The binder covers a largely helical patch on the phage gp6-like head-tail connector protein, where leucine and valine lie among threonines, an aspartate and a glutamine. It is a 70-residue minibinder that meets this surface with two helices. All structures and binding effects described here are computed, and none has been measured.

Target sequence: MDELLNEFKSRMHIFHSSEDESLKEILNKSFVAIKSTCGVFDLDENMIGRELVLERSRYVYNEQLQFFHENFSTLITDFGLQNQVYEGDAFGTDEIQE

Starting binder, the first lead: MSKREKRKARLRTRLRQLLGIAQTYSDLIGKYKREIPTKGAAALAKVYENQAKLGIALKLIAETERALAE

This is the structural model for those sequences.
């Protein structure tokens, strides 16, 4: 999360720490939202999922969240399908919940 | 919750996500079909692309439903 926060602040040109806790909350909520739609993924290894979290958070920060899904619907859906195919391969009869 | 119950919960979540994905591809197929008169082959290519993706999603839905029945 701290590395994601630093990347987000860099993209938004935020050079102070006075909003850090609020920004972390936005990023965490975005991560939960993308996982809910697209499935579980690793923020450090999955660059498409990481980008969706950052872009959703930017829309939240700019008070434009109502436009996020419309603008990213295809990318969200394609990512979700791709992620489900990968998880399906790992979901075999020998796989159990962790 | 038991391991069996946790597995079923994950499968239900996966199914919900897949149904949403399938619905979006179905909507896109309809959208691009309506665009064929004005955009021609470009729209038709998008119809075929989204039909292929819908097919994958439907296969995963069927597999997930089978796993839930076990």
């Amino acid at each position: 999360m701290d590395e994601l926060l630093n990347e987000f602040k860099s993209r938004m040109h935020i050079f102070h720490s006075s909003e850090d806790e609020s920004l972390k909350e936005i990023l965490n909520k975005s991560f939960v939202a993308i996982k809910s739609t697209c499935g579980v993924f690793d923020l450090d290894e999955n660059m498409i999922g990481r980008e969706l979290v950052l872009e959703r958070s930017r829309y939240v920060y700019n008070e434009q969240l109502q436009f996020f899904h419309e603008n990213f619907s295809t990318l969200i859906t394609d990512f979700g399908l791709q992620n489900q195919v990968y998880e399906g391969d790992a979901f075999g009869t020998d796989e159990i919940q962790e | 919750m038991s391991k069996r119950e946790k597995r079923k919960a994950r499968l239900r979540t996966r199914l919900r996500q897949l149904l949403g994905i399938a619905q979006t591809y179905s909507d896109l197929i309809g959208k691009y079909k309506r665009e064929i008169p004005t955009k021609g082959a470009a729209a038709l290519a998008k119809v075929y692309e989204n039909q292929a993706k819908l097919g994958i999603a439907l296969k995963l839905i069927a597999e997930t439903e089978r796993a839930l029945a076990e």

## Trial 1: Q17I and T24E

On binder helix 1, Q17 hydrogen-bonds to target Q84 and the backbone of K35 and S36, while T24 rests on target T77. What happens with Q17I and T24E together? Predicted binding is sharply reduced. No reliable bound arrangement emerges, and neither mutation can be blamed alone.

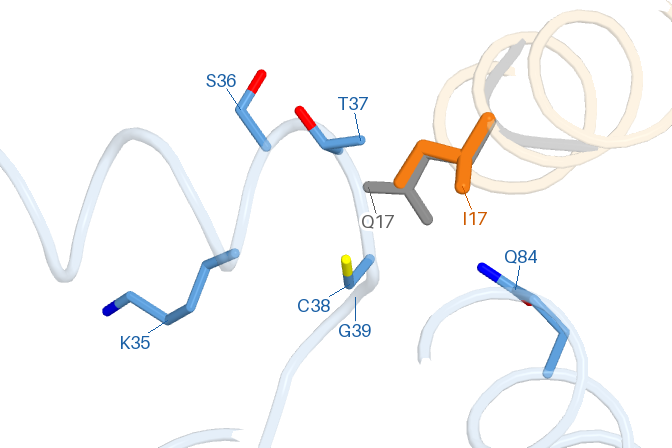
Q17I overlaid on the earlier pose near target K35, S36 and Q84, with the old side chain gray, the new one orange and target residues blue. These views use one predicted model apiece and draw its polar contacts as dashes; the text goes by what most predictions agree on, which may be fewer bonds.

## Trial 2: L28F

Binder L28, farther along helix 1, only grazes target T74. What does L28F do? It is predicted to improve binding, and this variant becomes the current lead. F28 lies against target S73 and T74, so the larger ring probably covers surface that leucine could scarcely reach.

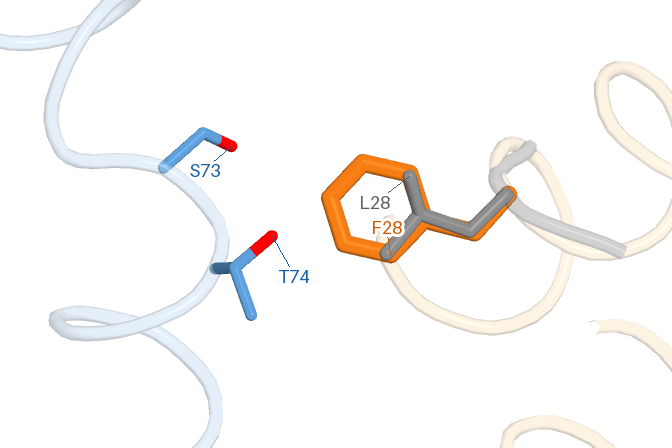
L28F beside target S73 and T74.

## Trial 3: R14Q

Binder R14, on helix 1, hydrogen-bonds to the backbone and side chain of target Q84 and touches F91. How does R14Q fare? Predicted binding is greatly reduced, with no dependable placement of the binder. Glutamine may lack the reach or positive charge this position needs.

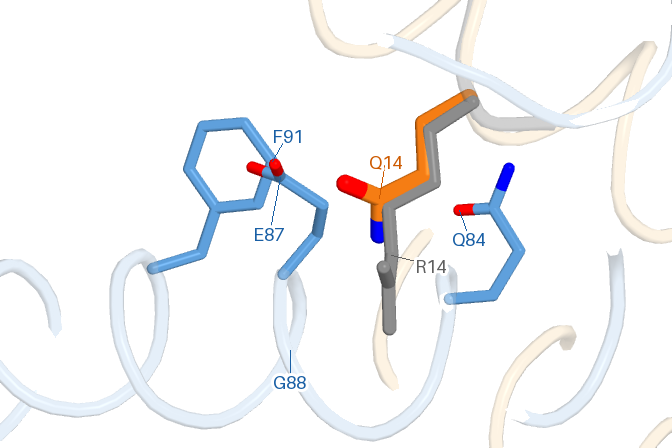
R14Q overlaid on the earlier pose near target Q84, E87 and F91.

## Trial 4: Q17I and E63K

Binder Q17 still hydrogen-bonds to target K35, S36 and Q84, while E63, on helix 2, has no lasting contact. What follows from pairing Q17I with E63K? Predicted binding is greatly improved, and both mutations join the current lead.

I17 nestles against target C38 and Q84, and K63 just brushes G88. Nonpolar packing may help, as may added positive charge facing an acidic target, but their shares are unknown. Suspicion for trial 1 now falls on T24E, although that variant also lacked F28 and K63.

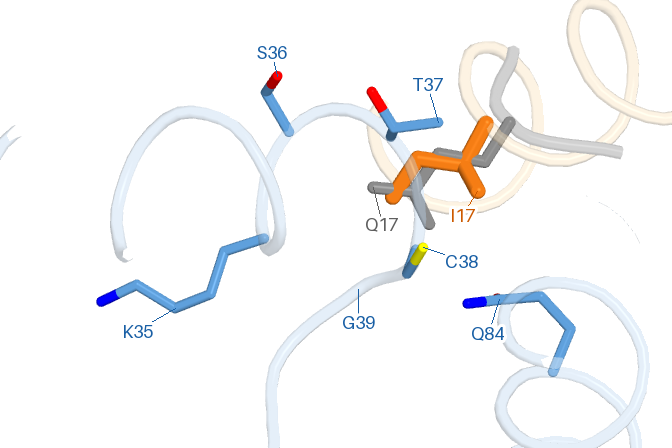
Q17I near target K35, S36, C38 and Q84.

## Trial 5: L11P

Binder L11, early in helix 1, leans on target F91. What is the effect of L11P? Predicted binding is essentially unchanged, and the current lead keeps leucine. Proline makes no consistent contact, suggesting that this touch on F91 contributes little.

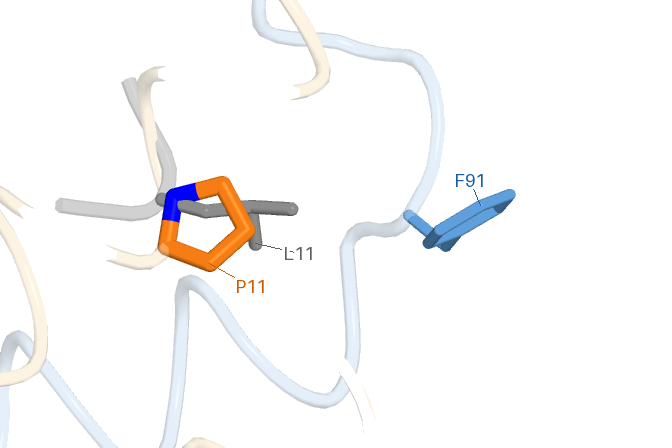
L11P beside target F91.

## Trial 6: S26A

Binder S26, on helix 1, has no regular partner on the target. What comes of S26A? Predicted binding is about the same, so serine stays. Alanine finds no partner either, as expected for a position outside the interface.

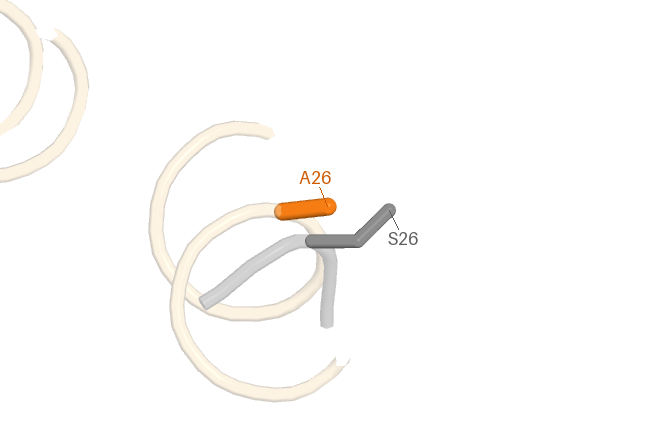
S26A, with no target residue close enough to draw.

## Trial 7: Y25M and L60N

Binder Y25, on helix 1, hydrogen-bonds to target D78 and the T77 backbone while pressing on T77 and L81. Binder L60, on helix 2, contacts target Q84 and V85. Where do Y25M and L60N take the design? They are predicted to impair binding severely.

M25 keeps the packing but loses the hydrogen bonds, and N60 touches only V85. The binder shifts, and its R14 loses a hydrogen bond to Q84. The tyrosine hydroxyl may help position the helix, though either mutation could be responsible.

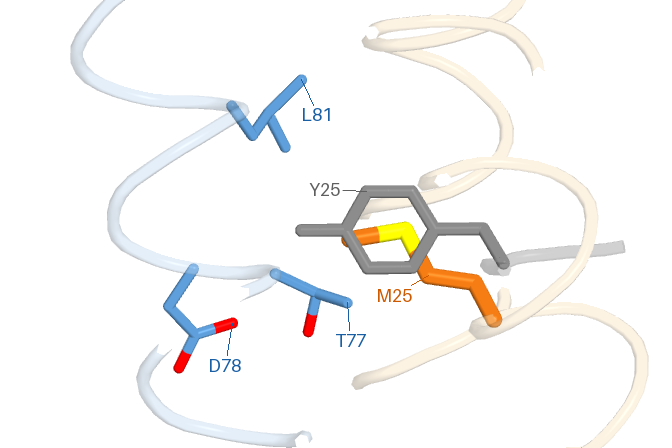
Y25M beside target T77, D78 and L81.

## Trial 8: I21V and I56Q

Binder I21, on helix 1, sits over target T77, G80 and L81, and binder I56 meets L81 from helix 2. What do I21V and I56Q bring? They leave predicted binding roughly unchanged and are not kept. Both new residues retain those partners, which probably explains the tolerance. Elsewhere, binder I17 gains target T37 and binder L60 loses target Q84.

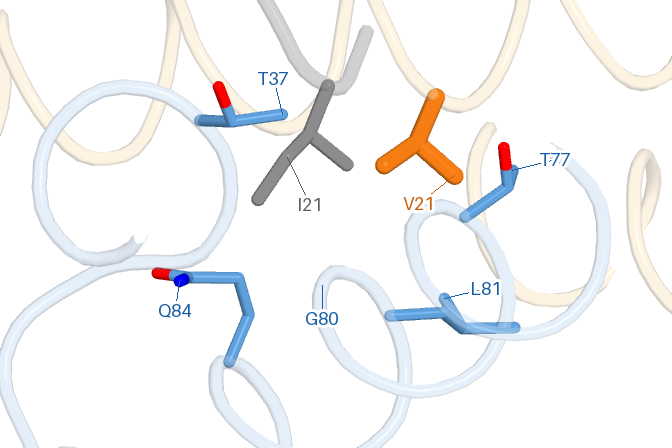
I21V over target T77, G80 and L81.

## Trial 9: R14Y

In the current lead, binder R14 forms a salt bridge with target E87 alongside its hydrogen bonds to Q84. How does R14Y compare? Predicted binding is strongly reduced.

Tyrosine touches target Q84, E87, G88 and F91 and keeps the backbone hydrogen bond, but loses the salt bridge and the bond to the Q84 side chain. Binder I21 also loses target T77. Broader packing apparently cannot replace a flexible, charged hydrogen-bond donor.

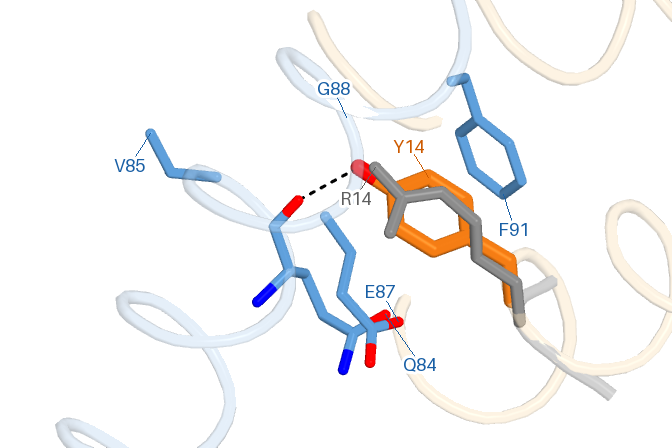
R14Y among target Q84, E87, G88 and F91.

## Trial 10: L60Q

Binder L60 rests against target Q84 and V85. What does L60Q do there? Predicted binding is practically unchanged, and leucine remains. Q60 holds only V85, while binder K63 picks up target F91. This tolerance points toward Y25M as the main cost in trial 7, although asparagine and glutamine need not behave alike.

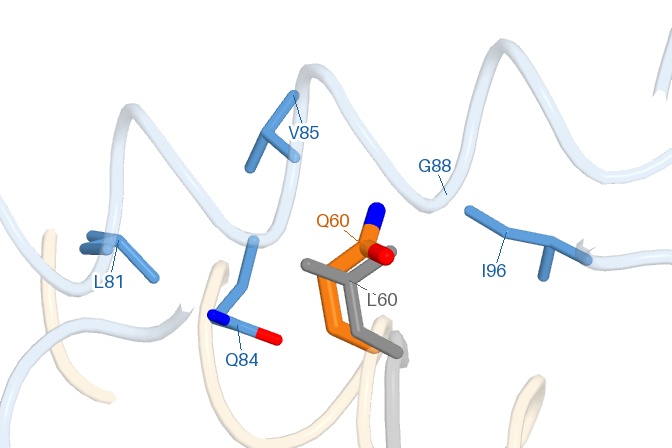
L60Q near target Q84 and V85.

## Trial 11: L18Y

Binder L18, on helix 1, lies against target Q84. How does the interface respond to L18Y? Predicted binding is reduced by a wide margin, and no convincing complex forms. Tyrosine may be too bulky or polar here, but there are no contacts to confirm it.

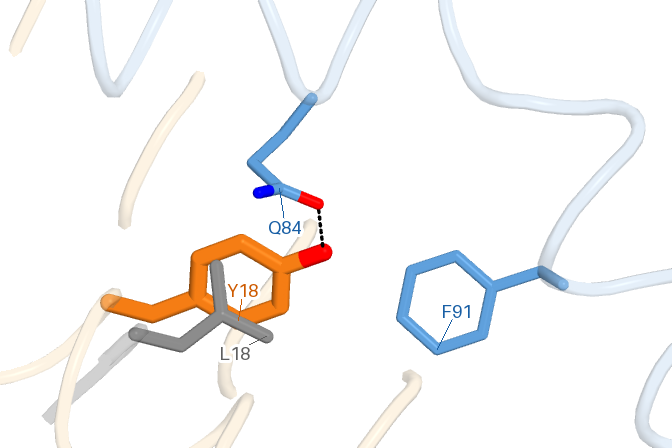
L18Y near target Q84 and F91.

## Trial 12: R14Y and Y25Q

Binder R14 makes polar contacts with target Q84 and E87, as binder Y25 does with target T77 and D78. What results from R14Y with Y25Q? The pair is predicted to impair binding heavily, leaving the binder's position uncertain. R14Y was already costly alone, so this says little about Y25Q.

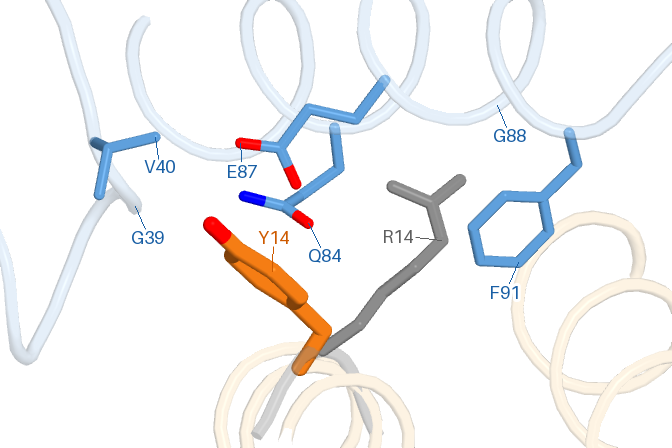
R14Y overlaid on the earlier pose near target Q84, E87 and F91.

## Trial 13: I21S and K59H

Binder I21 covers target T77, G80 and L81, whereas binder K59, on helix 2, has no stable contact. What about I21S with K59H? Predicted binding is much reduced.

S21 merely skims T77 and L81, and H59 remains unengaged. Binder I17 and K53 also lose their packing against target C38 and L81, respectively. Since valine was tolerated at 21, the likeliest cause is lost nonpolar bulk there, though K59H is untested alone.

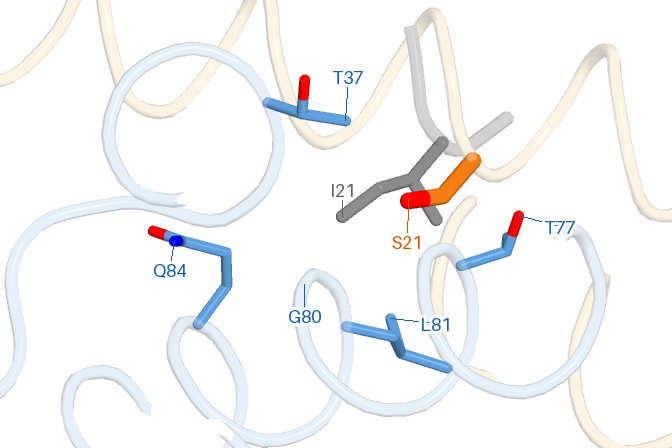
I21S over target T77, G80 and L81.

## Trial 14: I17M

Binder I17 fits against target C38 and Q84. What does I17M make of this spot? Predicted binding is reduced. Methionine contacts the target's loop residue G39 instead, and binder R16 loses its hydrogen bond to the backbone of target S36. Both side chains are nonpolar, so isoleucine's compact, branched shape probably matters.

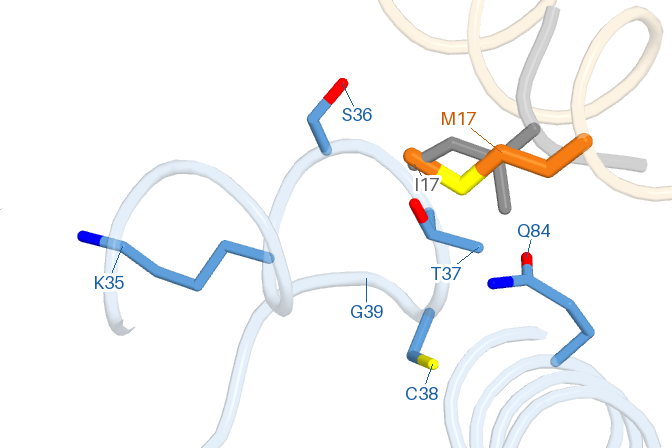
I17M near target S36, C38, G39 and Q84.

## Trial 15: I17F and K63H

With binder I17 on target C38 and Q84, and binder K63 just reaching target G88, how do I17F and K63H perform? Predicted binding is steeply reduced, and the complex cannot be modelled with confidence. A rigid ring may crowd position 17, but losing the charge at 63 could also contribute.

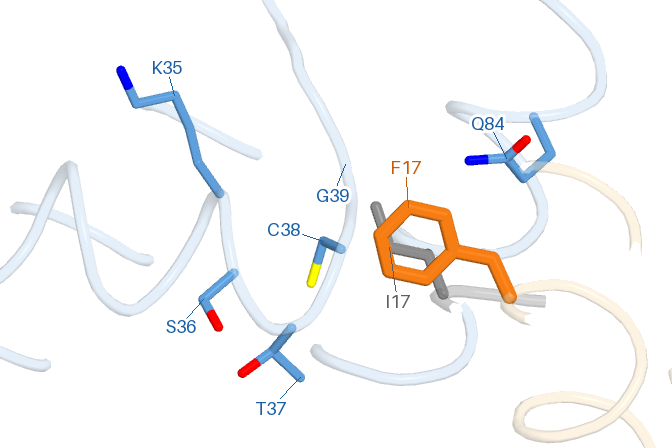
I17F overlaid on the earlier pose near target C38 and Q84.

## Trial 16: R14K and T24N

Binder R14 engages target Q84 and E87, and binder T24 touches target T77. What is the result of R14K with T24N? Predicted binding is improved, and both mutations enter the current lead.

K14 preserves the hydrogen bonds to Q84 without the E87 salt bridge, so that bridge appears dispensable. N24 adds a hydrogen bond to T77 while still packing there, and binder F28 now reaches T77 too. The gain may come from these contacts, but neither mutation is tested separately.

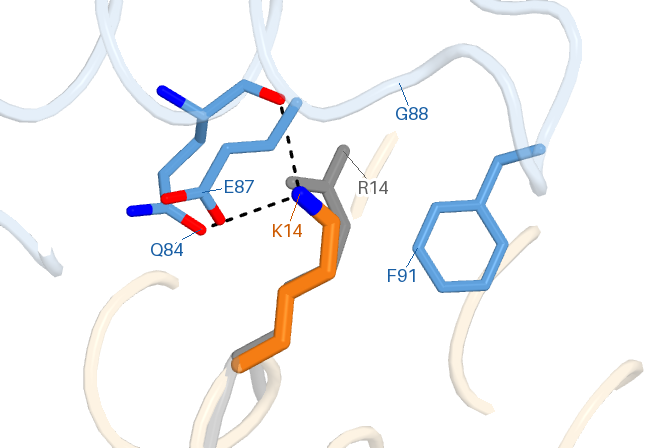
R14K near target Q84 and E87.

## What the target wants

The best design comes from trial 16 and carries R14K, Q17I, T24N, L28F and E63K. Its interface is confidently modelled, and predicted binding is greatly improved over the start.

Final binder: MSKREKRKARLRTKLRILLGIAQNYSDFIGKYKREIPTKGAAALAKVYENQAKLGIALKLIAKTERALAE

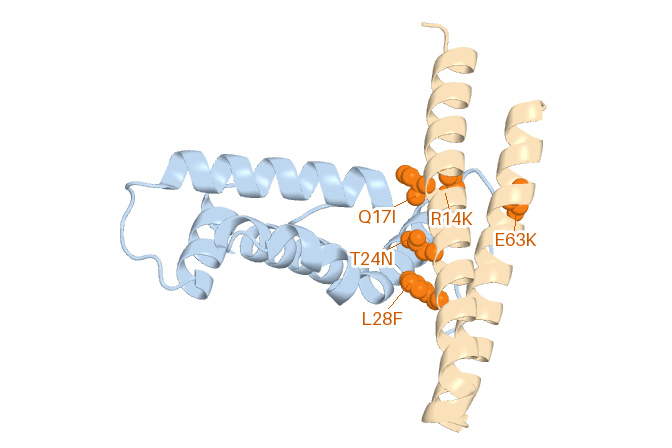
The final complex, with the target pale blue, the binder pale orange and side chains that differ from the start as orange spheres.

The predictions favor an interface carried mainly by binder helix 1. Position 14 suits a long, positive hydrogen-bond donor for target Q84. The nonpolar middle takes isoleucine at 17 against target C38, leucine at 18 against Q84, and isoleucine or valine at 21 over G80 and L81. Beyond it, asparagine at 24 and tyrosine at 25 supply hydrogen bonds around target T77 and D78, and phenylalanine at 28 covers S73 and T74.

Helix 2 adds a salt bridge from binder K53 to target D78, while positions 56 and 60 contact target L81 and V85 and tolerate glutamine. The predictions disfavor glutamine or tyrosine at 14, methionine at 17 and tyrosine at 18. Paired mutations also caution, less firmly, against phenylalanine at 17, serine at 21, glutamate at 24 and giving up the tyrosine at 25.